Designing a minibinder against gluconokinase

The target is gluconokinase from Parasitengona, an enzyme that phosphorylates gluconate.

Target sequence: MVKVFIVFGPAGCGKTSVATSLAQAFNAPFIEGDTLHSKENIEKMRNGIPLTDNDRWQWLRSIRDNFVKLAQNLNADKLVFVTCSALKLSYRTVLREVGEKNITVAFICLRASRNNLSQRLTNRKGHYMSASMLDSQLEIFEEPKEDEPNVWFVDANQKLEDIISQLKNRINSSIL

Starting binder, 70 residues: DDAELIAYYMEKFARAYATFRQLLKKAGGNPEQRRLYKLGFMIQYSSILEIFLEDLEEERRERERERERQ

Predicted structure:
Amino acid sequence: MVKVFIVFGPAGCGKTSVATSLAQAFNAPFIEGDTLHSKENIEKMRNGIPLTDNDRWQWLRSIRDNFVKLAQNLNADKLVFVTCSALKLSYRTVLREVGEKNITVAFICLRASRNNLSQRLTNRKGHYMSASMLDSQLEIFEEPKEDEPNVWFVDANQKLEDIISQLKNRINSSIL
Amino acid sequence: DDAELIAYYMEKFARAYATFRQLLKKAGGNPEQRRLYKLGFMIQYSSILEIFLEDLEEERRERERERERQ
């Protein structure tokens, strides 16, 4: 059984830092979902134009197909870490549709205040996401409810080392 | 035009490569870690390349359509 953990949340929540730190801690491969956007999607985001749901379906399927292909090349009991904003339930549903019994998908929701998200974005060079795009993401964000399967919540306002320590403990408990 | 599209995709490759280098640096001489990080990078790289080739082909078709509108 290969376990895929999708680290998700709005822009600036620390997805890549958390996912790469976990990949290092668990000797696991990593996929950065933002790299799979088409040029058209990137241009819209650079110009402050929010993506629609229709802009995202092909991108979400590309992320899923990537981590499924990666998992198929792994031995059992390996982990995979993936980043994706995955803001809506429908987006997370696409990512769960792996079509294989030997792959499980869990989501790690990074929750952070708007102020922390905004500050982190202004410090990132070369990123195509502006502060106005953050507000549009927060507006559409469908935080997972109790009945959504395999979702974990983490306070991402904490220091990275504390976030990683909590997640390491929880992941280790889940693989026993 | 192709040069602008190539520049966009070179940035995407560079981002993926930078993350891969950081992971390799942390792995040191550990052969199993290095193998896993290479695998993740190779899968991701091939998908970026597929998206790039699709976008490149679409830009060619758009230029052809624009010529035909004259």

The site spans a target strand (Phe30 to Glu32), the stretch from Asp34 to Arg46, and helical surfaces around Gln24 and Leu70. The binder meets it with two helices. Every structure and binding effect here comes from computation, not experiment. Each round is compared with the reference, the best design so far, initially the starting binder.

1. Binder Lys12, in helix 1, lies against target Thr35 and hydrogen-bonds to the backbone there and at His37. What does K12Q do? Prediction: computed binding goes up, and the swap joins the reference. Gln12 only grazes target Asp34 and Thr35, but binder Tyr8 now bonds to the target's His37 backbone. That adjustment, or shedding a positive charge near target Lys39 and Arg46, may explain the gain.

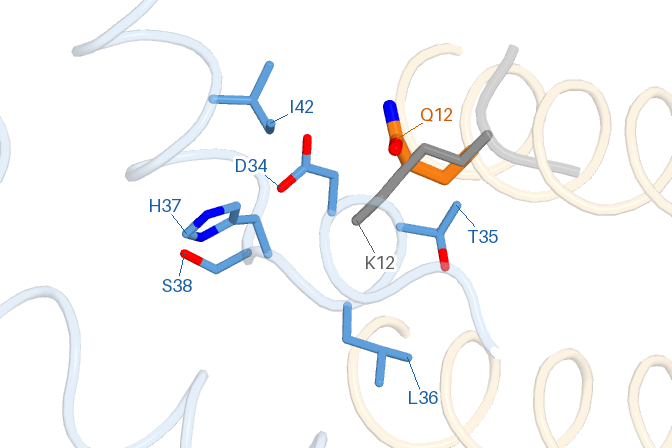
K12Q near target Asp34, Thr35 and His37, with the old side chain gray, the new one orange and target residues blue. Dashes in these pictures mark polar contacts in a single prediction; a bond that most other predictions lack is treated as absent in the text.

2. Binder Gln44, in helix 2, rests against target Ile31 and Glu32 and hydrogen-bonds to Thr35 and the Glu32 backbone. How does Q44N fare? Prediction: the variant is a poorer predicted binder and is dropped. Asn44 keeps only the bond to target Thr35. One methylene shorter, it probably cannot reach the strand.

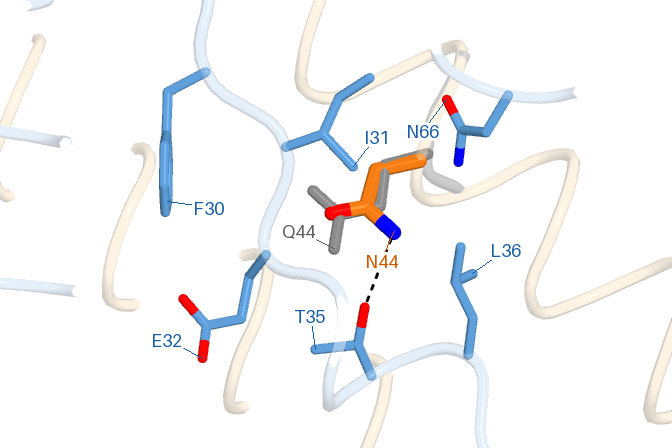
Q44N with target Ile31, Glu32 and Thr35.

3. Binder Leu5 touches target Lys39, binder Ala16 brushes Thr35, and binder Ile43 sits against Lys69 and Leu70. What follows from L5D, A16P and I43Y together? Prediction: computed binding goes down, so none is kept. Asp5 pairs with target Lys39, Pro16 meets Thr35, and Tyr43 adds a hydrogen bond to Asn73, while binder Leu39 loses target Leu70 and Asn73. Tyrosine may crowd its neighbor and proline may strain helix 1, but the effects cannot be separated.

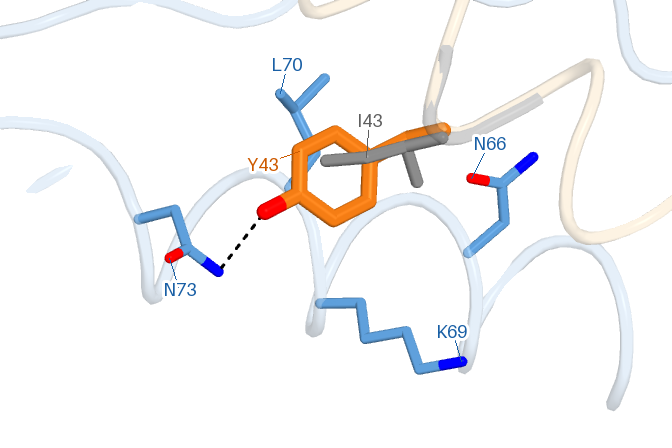
I43Y among target Asn66, Lys69, Leu70 and Asn73.

4. Binder Gln12 lightly touches target Asp34 and Thr35, while binder Gln44 links the strand to Thr35. What if Q12N and Q44N shorten both? Prediction: the pair is expected to hurt badly and is discarded. No reliable bound arrangement emerges. The loss exceeds that of Q44N alone, suggesting that length also matters at binder position 12, at least in this combination.

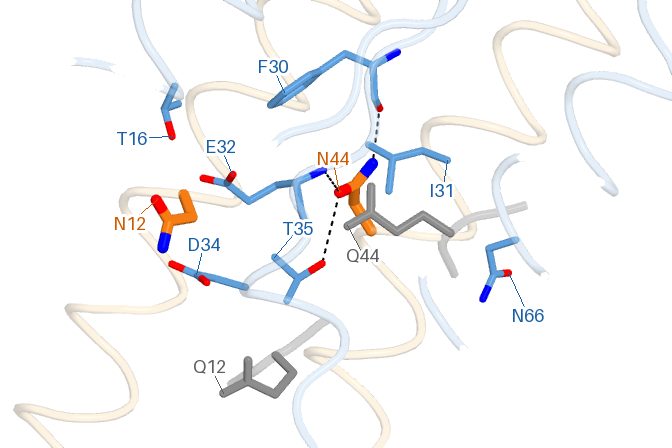
Q44N and Q12N near target Ile31, Glu32, Asp34 and Thr35.

5. Binder Lys26, in helix 1, leans on target Gln24. What happens when K26V accompanies Q44N, at the glutamine contacting target Ile31, Glu32 and Thr35? Prediction: predicted affinity decreases, and the reference stands. Val26 still touches target Gln24, while Asn44 again loses the strand. Q44N could account for the decline, leaving valine's own effect unclear.

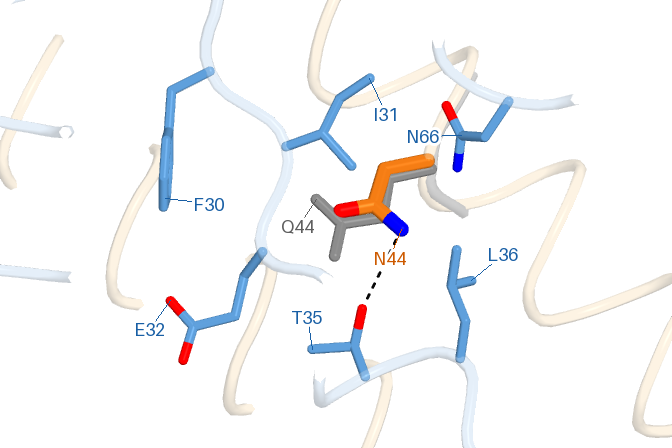
Q44N beside target Phe30, Ile31, Glu32 and Thr35.

6. Binder Leu39, in helix 2, nestles against target Leu70 and Asn73. How does the aromatic swap L39F compare? Prediction: it gives a poorer predicted binder, so leucine stays. Phe39 touches the same residues, but elsewhere binder Tyr9 loses its packing with target Lys39, and binder Gln44 its packing with Glu32. The larger ring may shift the binder without finding additional surface.

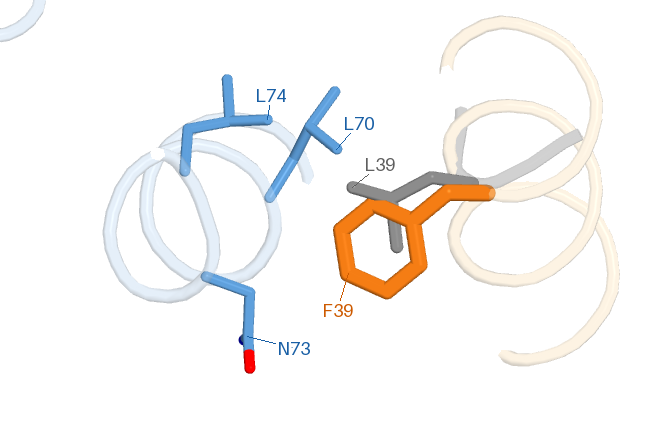
L39F with target Leu70, Asn73 and Leu74.

7. Binder Lys26 contacts target Gln24, binder Leu39 contacts Leu70 and Asn73, and binder Ile48 contacts Thr35. What is the effect of K26E, L39R and I48V? Prediction: computed binding goes down sharply, and all are rejected. The complex cannot be modelled with confidence. Arginine beside hydrophobic target Leu70 is a plausible cost, though the charge reversal or the smaller valine could also contribute.

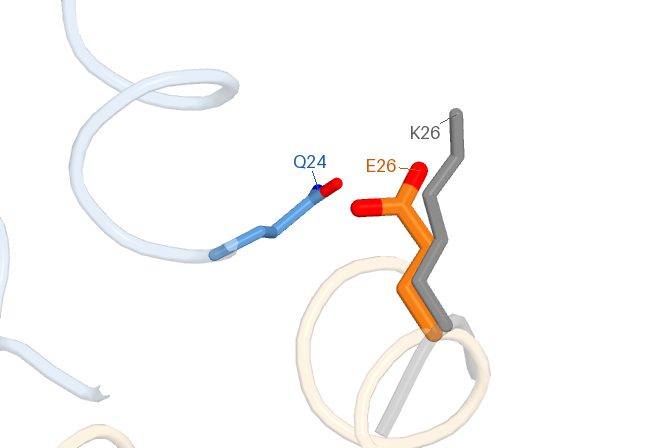
K26E near target Gln24, with the variant laid onto the earlier design's pose.

8. Binder Leu23, in helix 1, lies against target Gln24 and Phe30. What comes of switching to its isomer with L23I? Prediction: the swap is expected to hurt and is not kept. The variant's placement is too uncertain for contacts to explain why. Isoleucine branches closer to the backbone, which may fit this spot less well despite its similar hydrophobicity.

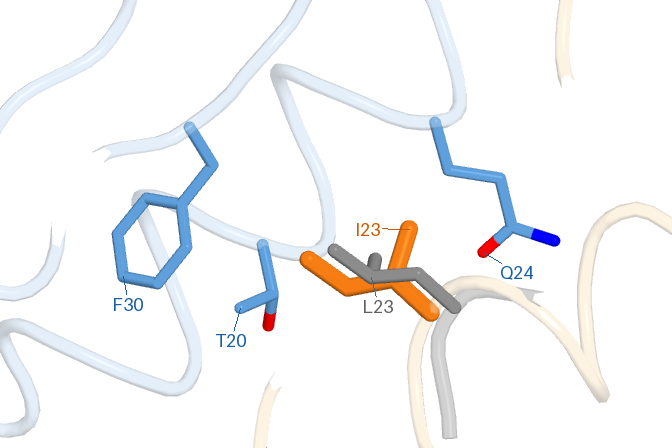
L23I with target Thr20, Gln24 and Phe30.

9. Binder Leu36, in helix 2, touches Pro29 in a target loop. What does the same substitution do here, as L36I? Prediction: computed binding is essentially unchanged, and the reference keeps leucine. Ile36 retains target Pro29 and also reaches Ala28. This loop seems to accept either branching pattern.

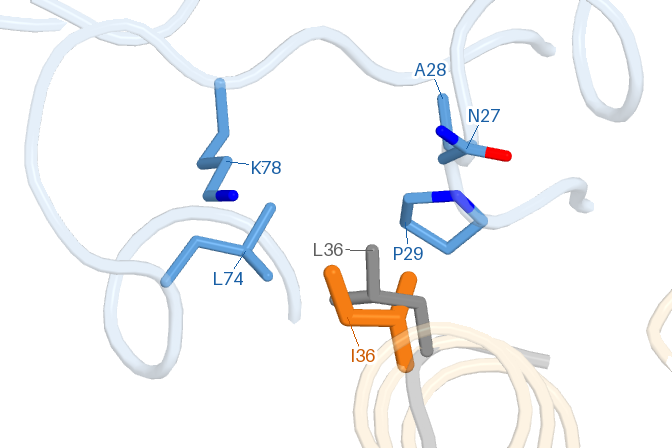
L36I beside target Asn27, Ala28 and Pro29.

10. Binder Arg15, in helix 1, makes only glancing contact with target Glu32, Asp34, Thr35 and Tyr128. How does R15Y perform? Prediction: the variant is a better predicted binder and becomes the reference. Tyr15 lies against target Glu32 and Thr35 and hydrogen-bonds to Glu32. Binder Gln12 also gains bonds to the target backbone at Asp34 and Thr35. The rigid ring probably supplies steadier packing than flexible arginine and helps seat its neighbor.

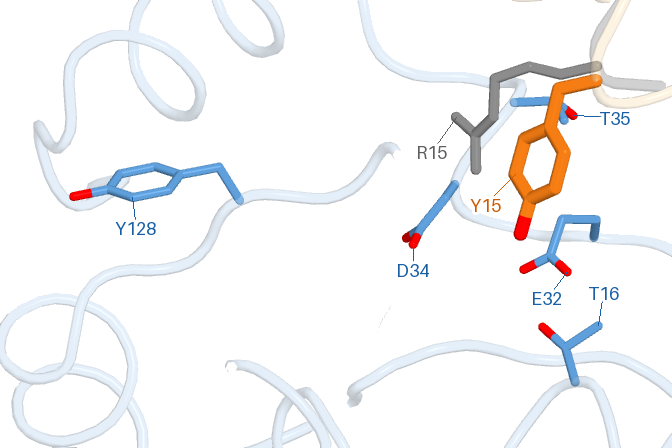
R15Y with target Glu32, Asp34, Thr35 and Tyr128.

11. Binder Tyr8 rests against target Lys39, Ile42 and Arg46, and binder Ile48 against Thr35. What do Y8F and I48K do together? Prediction: predicted affinity decreases steeply, and neither is retained. Phe8 keeps target Lys39 and Ile42 but loses Arg46. Lys48 bonds to the target backbone at Thr35 and His37, while binder Gln12 loses its hold on Asp34 and Thr35. Lysine may displace the glutamine and be costly to bury, although the missing tyrosine hydroxyl could matter too.

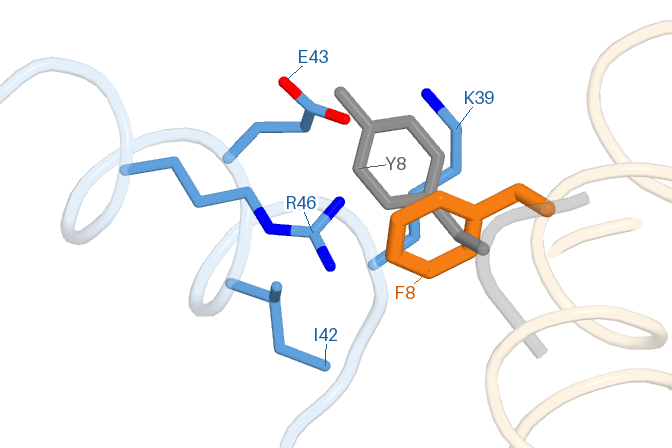
Y8F with target Lys39, Ile42, Glu43 and Arg46.

12. Binder Thr19, in helix 1, sits against target Phe30. Which way does T19I move things? Prediction: computed binding goes up, and the swap is carried forward. Ile19 touches both Phe30 and Glu32 on the target strand. A larger, wholly nonpolar side chain likely covers the aromatic ring better. The gain comes even though binder Tyr37 loses its hydrogen bond to the target's Ala23 backbone.

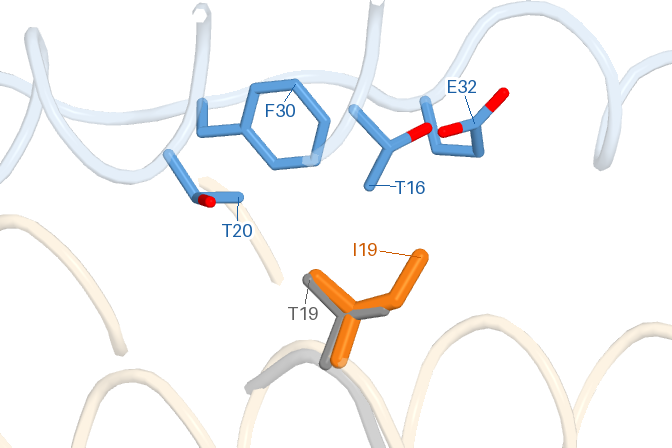
T19I with target Thr20, Phe30 and Glu32.

13. Binder Gln44 touches target Ile31 and hydrogen-bonds to Thr35 and the Glu32 backbone. What does Q44S bring? Prediction: the variant is a far poorer predicted binder, so glutamine remains. Ser44 makes neither bond and merely skims target Ile31, Leu36 and Asn66. Together with asparagine's result, this suggests that polarity is insufficient without the length to reach the strand.

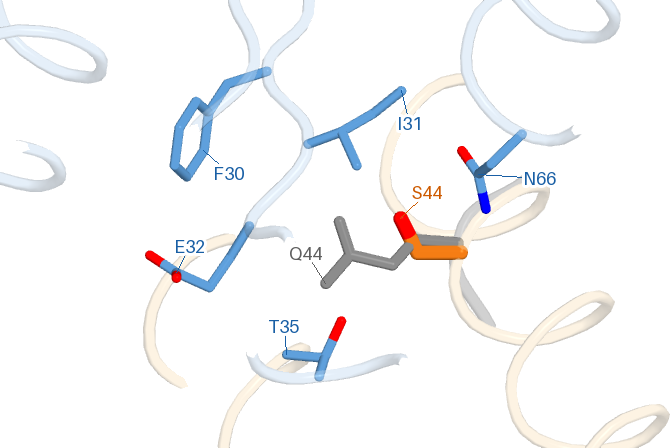
Q44S among target Ile31, Glu32, Thr35 and Asn66.

14. Binder Tyr15 covers target Glu32 and Thr35, and binder Glu54, in helix 2, grazes Gln58. How do Y15R and E54R fare together? Prediction: they are expected to hurt, and the reference is unchanged. Arg15 forms a salt bridge with target Glu32, and Arg54 hydrogen-bonds to Gln58. However, binder Gln12 loses its bonds to the target backbone, and binder Leu23 slips off Phe30. Those losses may outweigh the new contacts, but this round cannot assign them to either swap.

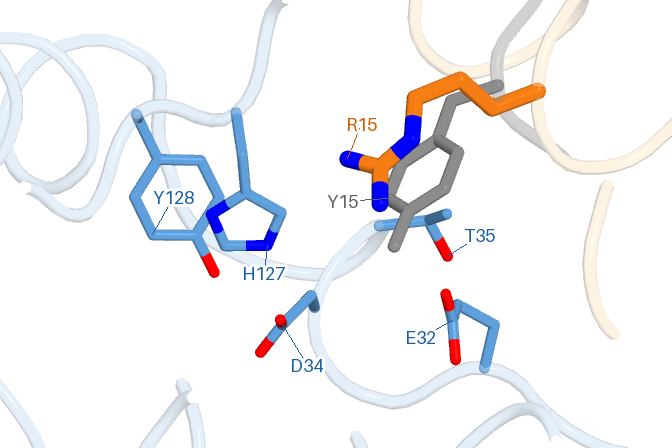
Y15R near target Glu32, Asp34 and Thr35.

15. With binder Tyr15 still against target Glu32 and Thr35, what does Y15R do alone? Prediction: predicted affinity decreases, and tyrosine is retained. Arg15 makes salt bridges with target Glu32 and Asp34, yet binder Gln12 again loses its backbone partners. This swap could therefore explain the previous round's decline. The ring's packing and apparent support of Gln12 seem worth more here than complementary charge.

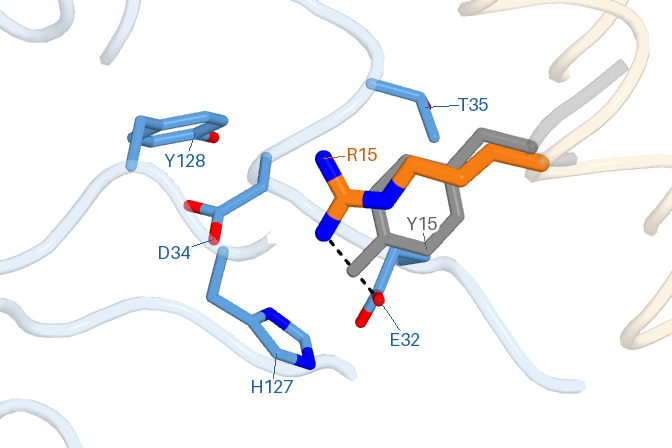
Y15R with target Glu32, Asp34, Thr35 and Tyr128.

16. In helix 2, binder Ser46 just reaches target Lys69, and binder Phe52 has no consistent target contact. What results from S46E with F52L? Prediction: computed binding goes up, and both enter the reference. Glu46 forms a salt bridge with target Lys69, and binder Gln44 gains a bond to the Phe30 backbone. Leu52 stays off the target. The charge pair is the likelier cause, though an indirect effect of leucine cannot be excluded.

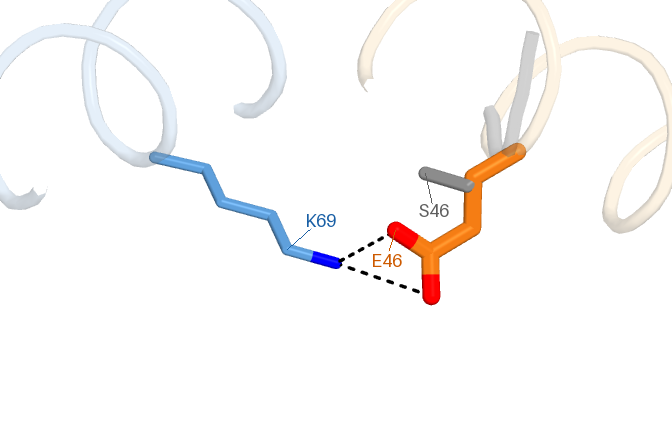
S46E beside target Lys69.

17. Binder Leu5 touches target Lys39, binder Tyr37 touches Ala23, and binder Glu54 brushes Gln58. What do L5I, Y37F and E54R do as a set? Prediction: predicted affinity increases, and all are kept. Ile5 holds target Lys39, which binder Glu4 now also touches. Phe37 meets target Ala23 and Gln24, and Arg54 lies along Gln58. Tyr37 had already lost its hydrogen bond to the target, so its hydroxyl may have been dispensable. Broader packing could explain the gain, but no single swap can be credited.

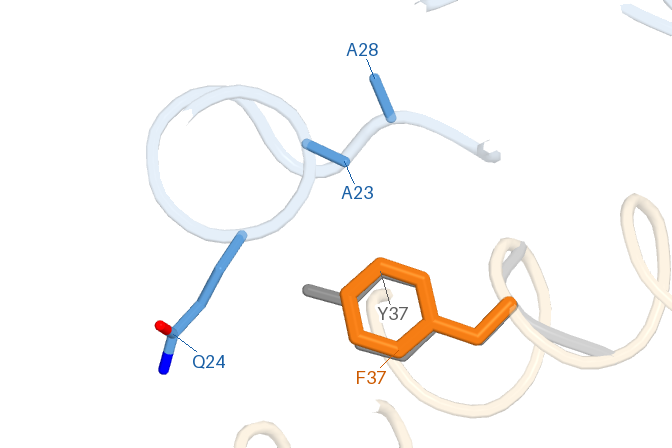
Y37F with target Ala23, Gln24 and Ala28.

The best design overall comes from round 17 and carries L5I, K12Q, R15Y, T19I, Y37F, S46E, F52L and E54R. It is a far better predicted binder than the start, with a confidently modelled interface.

Final binder: DDAEIIAYYMEQFAYAYAIFRQLLKKAGGNPEQRRLFKLGFMIQYESILEILLRDLEEERRERERERERQ

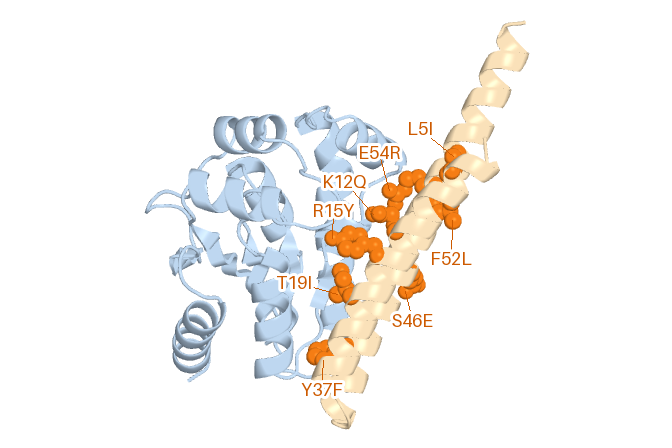
The final complex, with the target pale blue, the binder pale orange and side chains that differ from the start as orange spheres.

What does this target want from a binder? The predictions favor close coverage of its strand and the adjoining Thr35. That means glutamine at binder position 44, long enough to bond to the target backbone, and glutamine at 12, apparently supported by tyrosine at 15. Over target Phe30, they favor isoleucine at binder position 19 and leucine at 23. Leucine at 39 suits target Leu70, while position 36 accepts leucine or isoleucine.

With less certainty, since these were tested only in combinations, the predictions favor glutamate at binder position 46 facing target Lys69, isoleucine at 5, phenylalanine at 37 and arginine at 54, along with retaining Tyr8, Ile43 and Ile48.

They argue against shortening binder Gln44 and probably Gln12, putting phenylalanine at 39 or isoleucine at 23, and returning to arginine at 15. Several variants gain salt bridges or hydrogen bonds yet lose predicted affinity, so a new contact is best judged together with what its neighbors give up.